The starting design was a nanobody of 124 residues, modelled with its CDR3 loop lying along a β-strand of GldH, a gliding motility-associated lipoprotein from Bacteroidaceae. All structures and binding effects here were predicted, not measured, and may be mistaken. Residues are numbered sequentially along each chain, without an antibody numbering scheme.

Target sequence: MNKKIYYAIAMTMCCIIISCTTGTVYHHYIPIENKWMKADTFFFVMPDSMETGVYKTKIGVRHTVTYKYKDLWISIGNNENSKTDTVHLELANKRGNWNSNGTASEYYQYETQGPDIYHKQGQDSIIKIWHIMKDASIENITDIGIKIYQ

Starting nanobody: EVQLVESGGGVVQPGGSLRLSCAASGFTVETSVMYWYRQAAGIERELIAAIVGGGAQVYVDSVKGRFTISRDNSENTMYLQMNSLRAEDTGLYYCARDTGPFVVRSGPSSYLSWGQGTLVTVSS

Computed backbone of the complex, before any changes:
């Protein structure tokens, strides 16, 4: 086998891998097994090994085709202080068409920009997310997650 | 086999203190997400506190400043120190373990392993 070809392929794959992973430091989704109760809070714990800095976030959900609203309203807070931000996920447009991307298993994925967050190395930063819909519980939101990058 | 055994429940007057223990076997407490849940009569289990593998602690607002979660890795045991107890703290206290990563959920989940519970009664 030609070693020069192997080296070229390996270098190309390495570059592709590096490009795909640049910037993301935290990316987790939590399944919501049944109903999402208004009292259910999801906590995302960043490891203390993350460098000190301000980070960008994206908030994501997965939902079924039977989710009954166009919108999902959530709050995001830091467990270290009282600051909260409201995030609006517009899952469908006024005509009722999903803004979300379909999957092979009839689930839909939607992502939107969340608030910037601050992390100090050596401390555990905890981001909490809960829904602020008027309903006591909502159905057909199957996963909630956060991506933290840069 | 995963096992979680709670102890330390009992009857206490309002304003009193109790310390709950959760002895674990079949897994390492240090690298797990460990939880205390409480179930009052007629309600679903609710999160009280959690501790993650890195040692970060999560508390619900109703117990902040009164309850402290901790662990002793050499004894593979988790604790809940409960101070300034109130009548509304009465309930069955469960420890639980999650094999999942770094995320704490306030509601119960089928992915949790549960102990049998220990009863705490704050006298009227």
């Amino acid at each position: 086998m030609n070693k020069k070809i192997y080296y070229a392929i390996a270098m190309t794959m390495c570059c592709i891998i590096i490009s795909c992973t640049t910037g993301t430091v935290y990316h987790h989704y939590i399944p919501i097994e049944n109903k999402w109760m208004k009292a259910d809070t999801f906590f995302f714990v960043m490891p203390d090994s993350m460098e000190t800095g301000v980070y960008k976030t994206k908030i994501g959900v997965r939902h079924t085709v039977t989710y009954k609203y166009k919108d999902l309203w959530i709050s995001i807070g830091n467990n270290e202080n009282s600051k909260t931000d409201t995030v609006h996920l517009e899952l469908a447009n006024k005509r009722g068409n999903w803004n979300s991307n379909g999957t092979a298993s009839e689930y839909y994925q939607y992502e939107t920009q969340g608030p910037d967050i601050y992390h100090k190395q050596g401390q555990d930063s905890i981001i909490k997310i809960w829904h602020i819909m008027k309903d006591a519980s909502i159905e057909n939101i199957t996963d909630i997650g956060i991506k933290i990058y840069q | 086999e995963v096992q979680l055994v709670e102890s330390g429940g009992g009857v206490v007057q309002p304003g009193g203190s109790l310390r709950l223990s959760c002895a674990a076997s079949g897994f390492t407490v240090e690298t797990s997400v460990m939880y205390w849940y409480r179930q009052a009569a007629g309600i679903e289990r609710e999160l009280i506190a959690a501790i993650v593998g890195g040692g970060a602690q999560v508390y619900v607002d109703s117990v902040k400043g009164r309850f402290t979660i901790s662990r002793d890795n050499s004894e593979n045991t988790m604790y809940l120190q409960m101070n300034s107890l109130r009548a509304e703290d009465t309930g069955l206290y469960y420890c639980a373990r999650d094999t999942g990563p770094f995320v704490v959920r306030s509601g119960p989940s089928s992915y949790l392993s549960w102990g049998q519970g220990t009863l705490v009664t704050v006298s009227s």

In the binder's CDR3, Phe102, Val104 and Ser106 made backbone-to-backbone hydrogen bonds with target Val45, Phe43 and Thr41, respectively, much as neighbouring strands do in a sheet. Binder Val103 rested against target His28, Ile30 and Phe44, while binder Ser109, Ser110 and Tyr111 gathered around Glu33 in a target loop. Outside CDR3, the binder's framework Leu47 and CDR2 residues Val52, Ala56 and Val58 together covered target Phe43, Val45, Asp124 and Ile126. Each candidate carried a substitution in the binder and was compared with the working design, the best one up to that point.

The first candidate was Ser110→Gly, at a CDR3 serine that hydrogen-bonded to target Glu33 through both backbone and side chain. It ranked worse and was set aside. The variant could not be placed reliably on the target, so there were no contacts to explain the result.

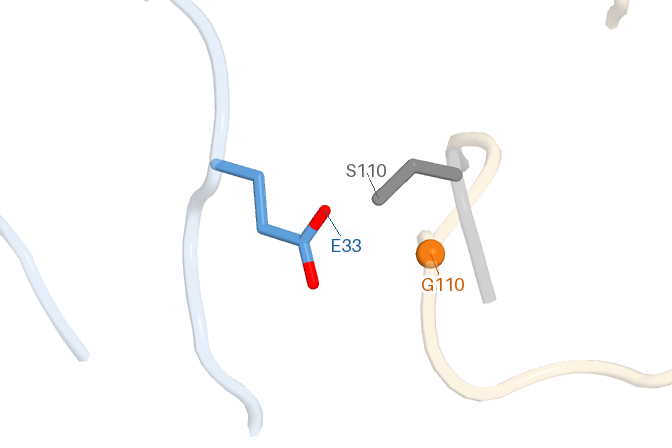
Ser110→Gly beside target Glu33, with the old side chain in gray, the new residue in orange and the target in blue. These views use one predicted model apiece and draw its polar contacts as dashes; the text counts only contacts that most of the models share.

Next came Gly100→Phe, at a CDR3 position with no consistent target contact. This candidate ranked far better and became the working design. The phenylalanine only grazed target Tyr29 and Ile30, but binder Arg105 now lay against Ile30 and hydrogen-bonded to the backbone of target Pro31. The benefit may have been partly indirect, with a ring in place of flexible glycine helping the loop settle.

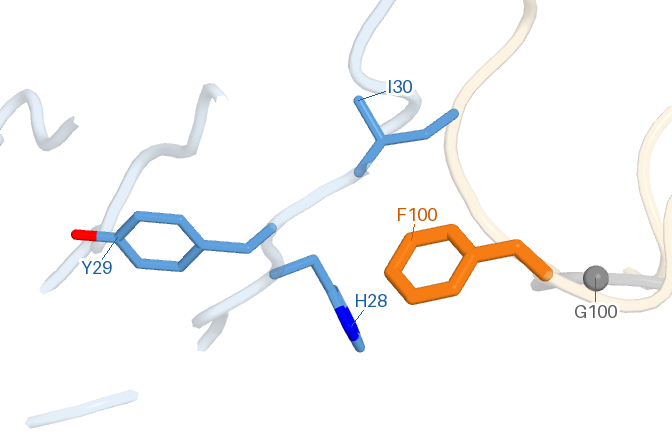
Gly100→Phe with target His28, Tyr29 and Ile30.

Phe100→Arg exchanged that ring, and its light contact with target Tyr29 and Ile30, for a long cationic side chain. The variant was predicted to bind far worse, so phenylalanine stayed. Arginine just reached target Ile30 and Pro31, while binder Phe102, Val103 and Arg105 gained contacts with target Pro47, His28 and Asp40, respectively. These additions did not compensate, perhaps because a charged group was poorly suited to the nonpolar surface nearby.

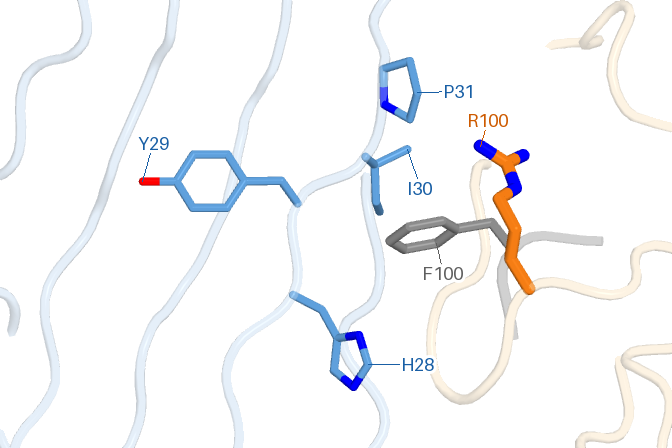
Phe100→Arg with target His28, Tyr29, Ile30 and Pro31.

Farther along CDR3, Pro108→Arg replaced a proline that lightly brushed target Glu33. It ranked lower and was dropped. The arginine found no lasting partner, despite the nearby acid. Proline restricts the backbone, so its value may have lain in shaping the loop.

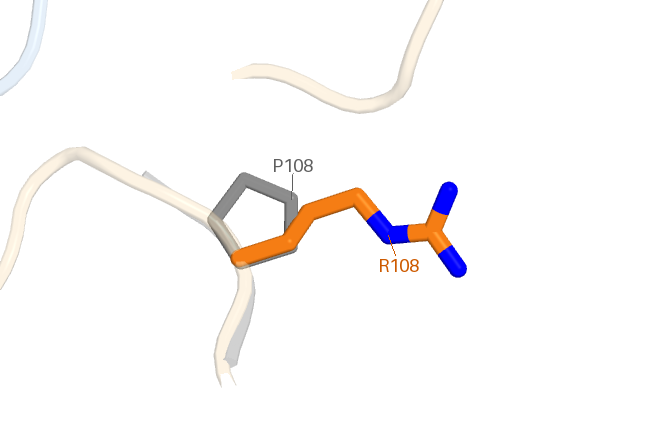
Pro108→Arg, with no target residue near enough to be drawn.

In CDR2, Gly54→Ser added a small polar side chain where glycine had only skimmed target Asp48. The ranking was about the same, and the working design kept glycine. Serine had no regular contact with the target, consistent with a position at the margin of the interface.

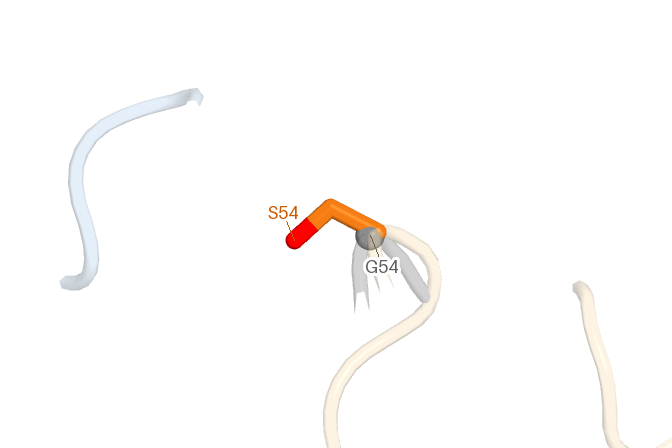
Gly54→Ser, with no target residue within drawing range.

Ser110→Asn put an amide in place of the serine whose backbone and hydroxyl both bonded to target Glu33. The two designs ranked about level, and serine remained. Asparagine preserved both kinds of hydrogen bond and also leaned against Glu33. It appeared to be an adequate polar replacement whose extra contact brought no net benefit.

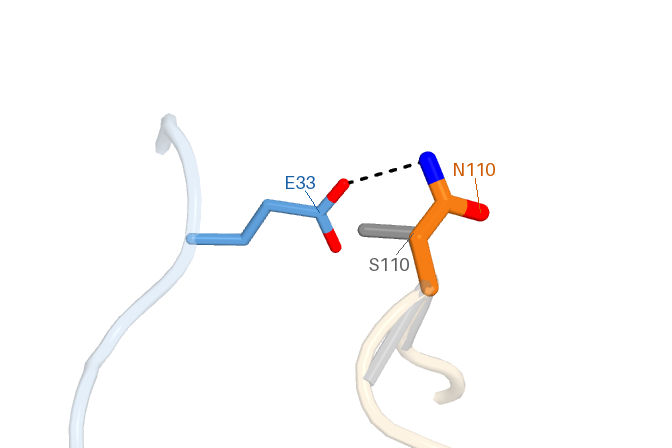
Ser110→Asn next to target Glu33.

Val104→Thr altered the middle of the paired stretch of CDR3, where valine shared a backbone hydrogen bond with target Phe43 and packed against that residue. The candidate was far inferior by the score and was discarded. No dependable binding arrangement emerged. Threonine has nearly the shape of valine but swaps a methyl for a hydroxyl, which suggested that nonpolar character mattered beside Phe43.

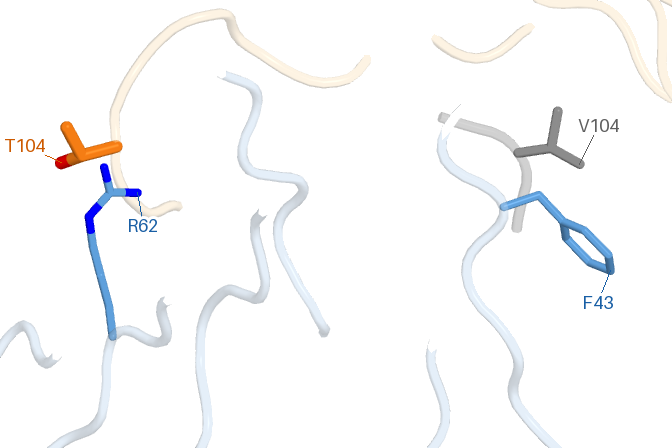
Val104→Thr laid onto the earlier design's pose, with target Phe43 and Arg62.

Ala56→Trp introduced a large ring system in CDR2, where alanine rested against target Asp124. It ranked far lower and was not kept. Tryptophan reached target Val45, Asn79, Asp124 and Ile126. Meanwhile, binder Arg105 lost its bond to the target Pro31 backbone and its contact with target Phe42, and binder Ser106 lost its bond to the target Ala39 backbone. Accommodating the bulk probably shifted the binder at the expense of CDR3.

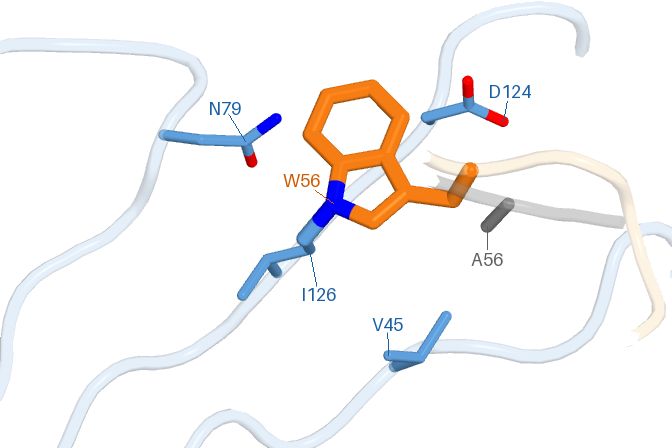
Ala56→Trp among target Val45, Asn79, Asp124 and Ile126.

Ser110→Gly was then tried in the design carrying Phe100, where the serine still bonded to target Glu33 through backbone and side chain. This time it ranked better, and it was carried forward. Glycine kept the backbone bond, although the hydroxyl was gone and binder Ser109 also lost its bond to Glu33. Those contacts did not explain the gain. Possibly glycine's freedom became useful once Phe100 steadied the loop; in any case, the same substitution had opposite effects in different backgrounds.

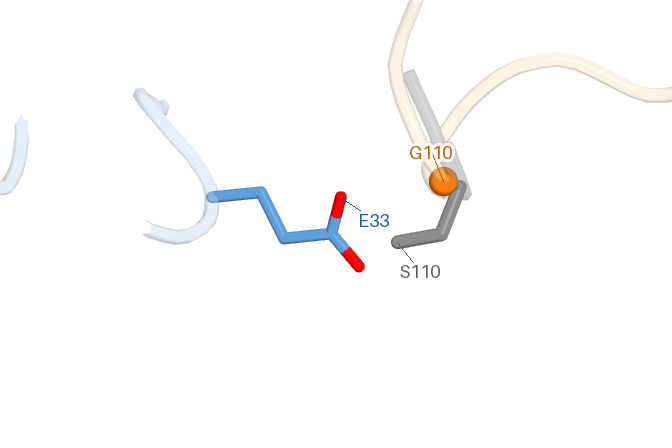
Ser110→Gly alongside target Glu33.

Gly110→Leu placed a branched hydrocarbon at the same position, where glycine held target Glu33 by its backbone alone. Predicted binding was far worse, and glycine was retained. Leucine kept the backbone bond and pressed against Glu33, and binder Ser109 regained its bond there, but binder Phe102 lost its backbone pairing with target Val45. A bulky nonpolar group beside the acid may have disturbed the seating of the loop.

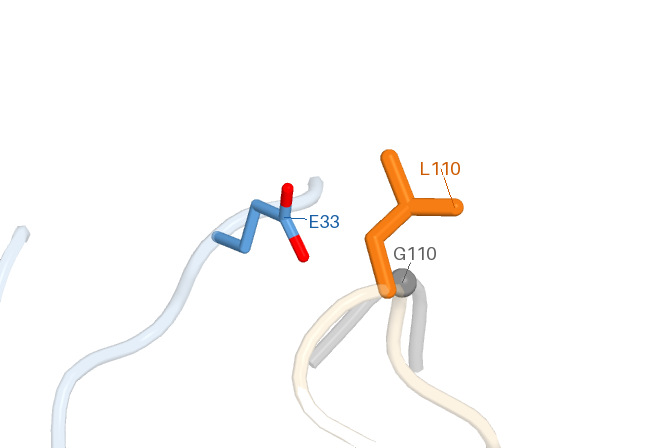
Gly110→Leu beside target Glu33.

In CDR1, Glu30→Ser removed a negative charge from a binder residue with no persistent target contact. The ranking was essentially unchanged, so glutamate stayed. Serine did not engage the target either, which probably explained the indifference.

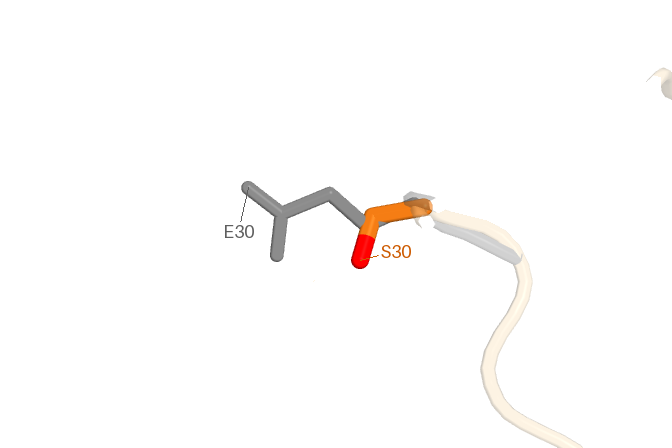
Binder Glu30→Ser, with no target residue close enough to show.

Phe100→Tyr added a hydroxyl to the CDR3 ring, which in the current working design lay against target Ile30 and Pro31. This candidate was predicted to bind about equally well, and phenylalanine was kept. Tyrosine made the same contacts, suggesting that the aromatic ring was the useful feature and the hydroxyl was merely tolerated.

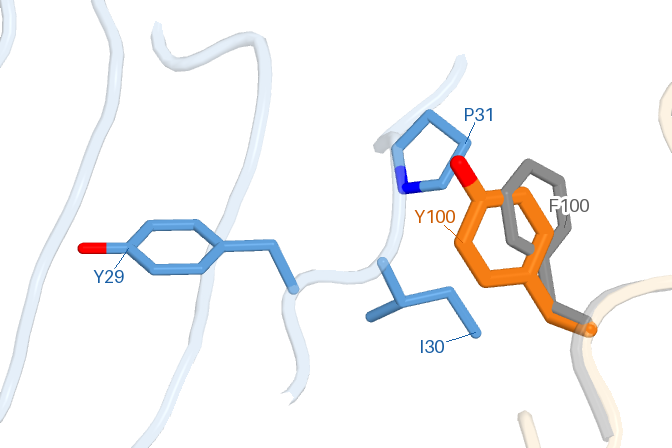
Phe100→Tyr with target Tyr29, Ile30 and Pro31.

With Val104→Tyr, an aromatic side chain replaced the valine that sat against target Phe43 and paired with its backbone. The variant ranked far worse and was rejected. Its position on the target was too uncertain to assign contacts. Together with the threonine result, this suggested that the site required a side chain both compact and nonpolar.

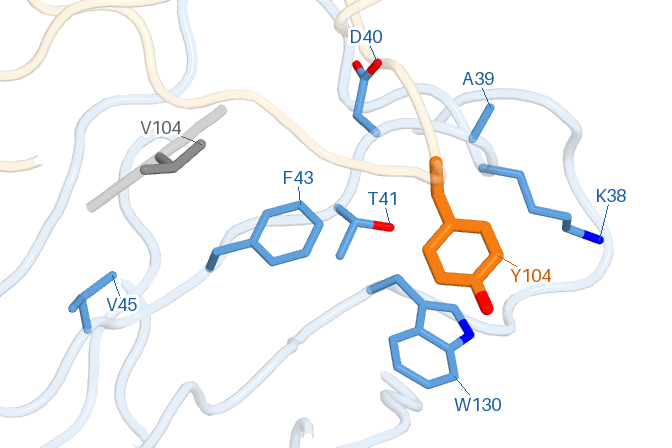
Val104→Tyr laid onto the earlier design's pose, with target residues including Asp40, Thr41, Phe43, Val45 and Trp130.

Ala56→Gly removed the methyl group from a CDR2 residue that by now made only glancing contact with target Val45 and Asp124. It ranked higher and joined Phe100 and Gly110 in the working design. Glycine retained just a faint contact with Val45, so no new interaction accounted for the gain. Less bulk or a freer backbone may have eased the fit, in keeping with the order of glycine, then alanine, then tryptophan.

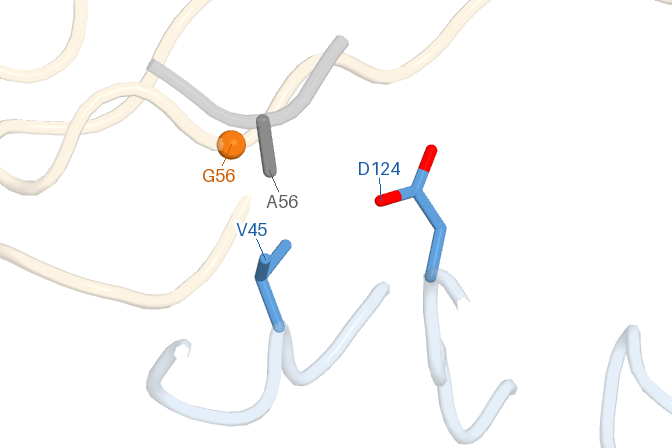
Ala56→Gly near target Val45 and Asp124.

Phe100→Arg was tested in this new background, where the ring rested on target Pro31. Once more it ranked far lower and was not adopted. Arginine also lay against Pro31, while target Asp40 gained a salt bridge with binder Arg105 and a hydrogen bond with the backbone of binder Gly107. The contacts alone did not account for the drop, though it fitted a preference for an aromatic ring here.

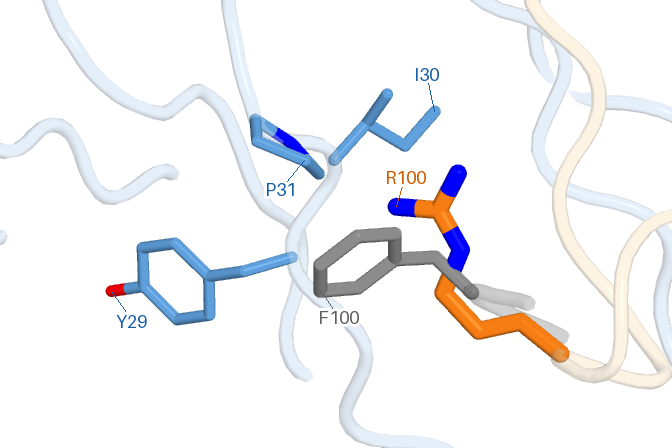
Phe100→Arg beside target Tyr29, Ile30 and Pro31.

Phe100→Asn offered a small, neutral amide in place of the ring on target Pro31. By the score it was far inferior, leaving the working design as it was. Asparagine scarcely reached target Ile30, and the backbone of binder Phe102 lost a hydrogen bond to target Tyr26. Avoiding charge thus seemed insufficient, and a broad nonpolar face was probably what this surface favored.

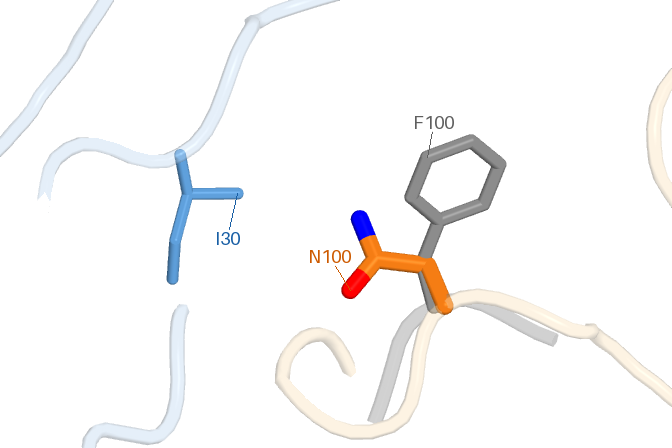
Phe100→Asn near target Ile30, with the old binder laid onto the new pose.

Tyr111→Thr shortened a CDR3 side chain that lay across target Pro31 and Glu33. The candidate was predicted to bind far worse, and tyrosine stayed. Threonine lost Pro31 and only brushed Glu33. Aromatic rings often stack well on proline, and threonine presumably lacked the reach and surface to do the same job.

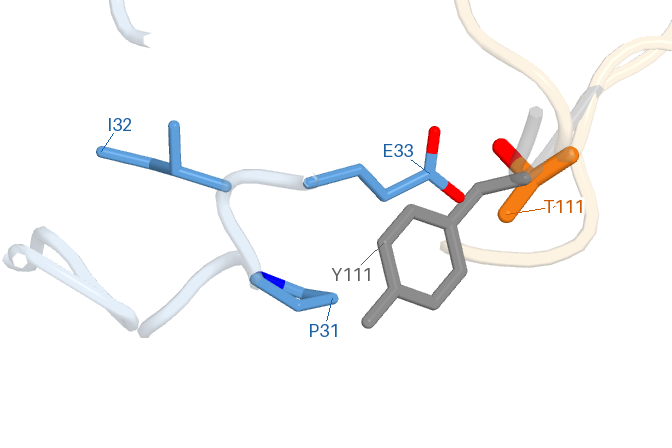
Tyr111→Thr with target Pro31, Ile32 and Glu33.

Val104→Tyr was also tried with Gly56 present in the binder, the valine still paired with and packed against target Phe43. It again ranked far worse, and valine was retained. As before, no trustworthy placement was obtained, so the change in CDR2 had apparently not made room for a ring here.

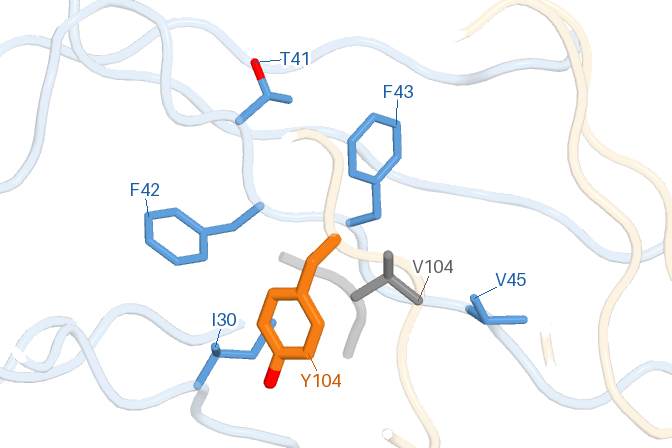
Val104→Tyr with target Ile30, Thr41, Phe42, Phe43 and Val45.

The best design overall carried Ala56→Gly/Gly100→Phe/Ser110→Gly. It ranked far better than the start, and its interface was predicted with confidence.

Final nanobody: EVQLVESGGGVVQPGGSLRLSCAASGFTVETSVMYWYRQAAGIERELIAAIVGGGGQVYVDSVKGRFTISRDNSENTMYLQMNSLRAEDTGLYYCARDTFPFVVRSGPSGYLSWGQGTLVTVSS

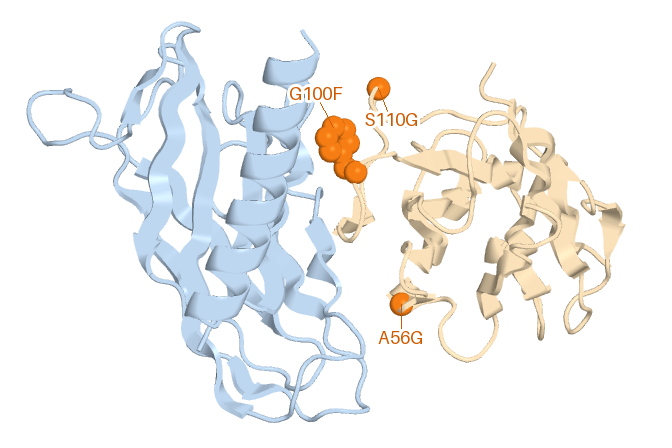
The whole final complex, with the target in pale blue, the binder in pale orange and the positions that differ from the start as orange spheres.

Taken together, the predictions favored a binder whose CDR3 paired with the target backbone, through binder Val104 at target Phe43 and binder Ser106 at target Thr41. Binder position 104 called for a compact nonpolar side chain. Around target Pro31, the preference was for aromatic rings: phenylalanine or tyrosine at binder position 100, and tyrosine over threonine at 111. Binder Phe102, Val103 and Arg105 covered target His28, Ile30, Phe42 and Phe44, while binder Leu47, Val52 and Val58 covered target Phe43, Val45 and Ile126, although these positions, like Ser106, were never varied.

At the flanks, the predictions favored glycine at binder position 56 and, with Phe100 present, at 110, where a backbone bond to target Glu33 sufficed. They disfavored a polar or large replacement for binder Val104, arginine or asparagine at 100, bulky hydrophobic groups at 56 and 110, and arginine in place of Pro108. Added contacts alone did not raise a candidate's rank, and those gained while CDR3 lost hydrogen bonds to the target backbone went with much poorer predicted binding.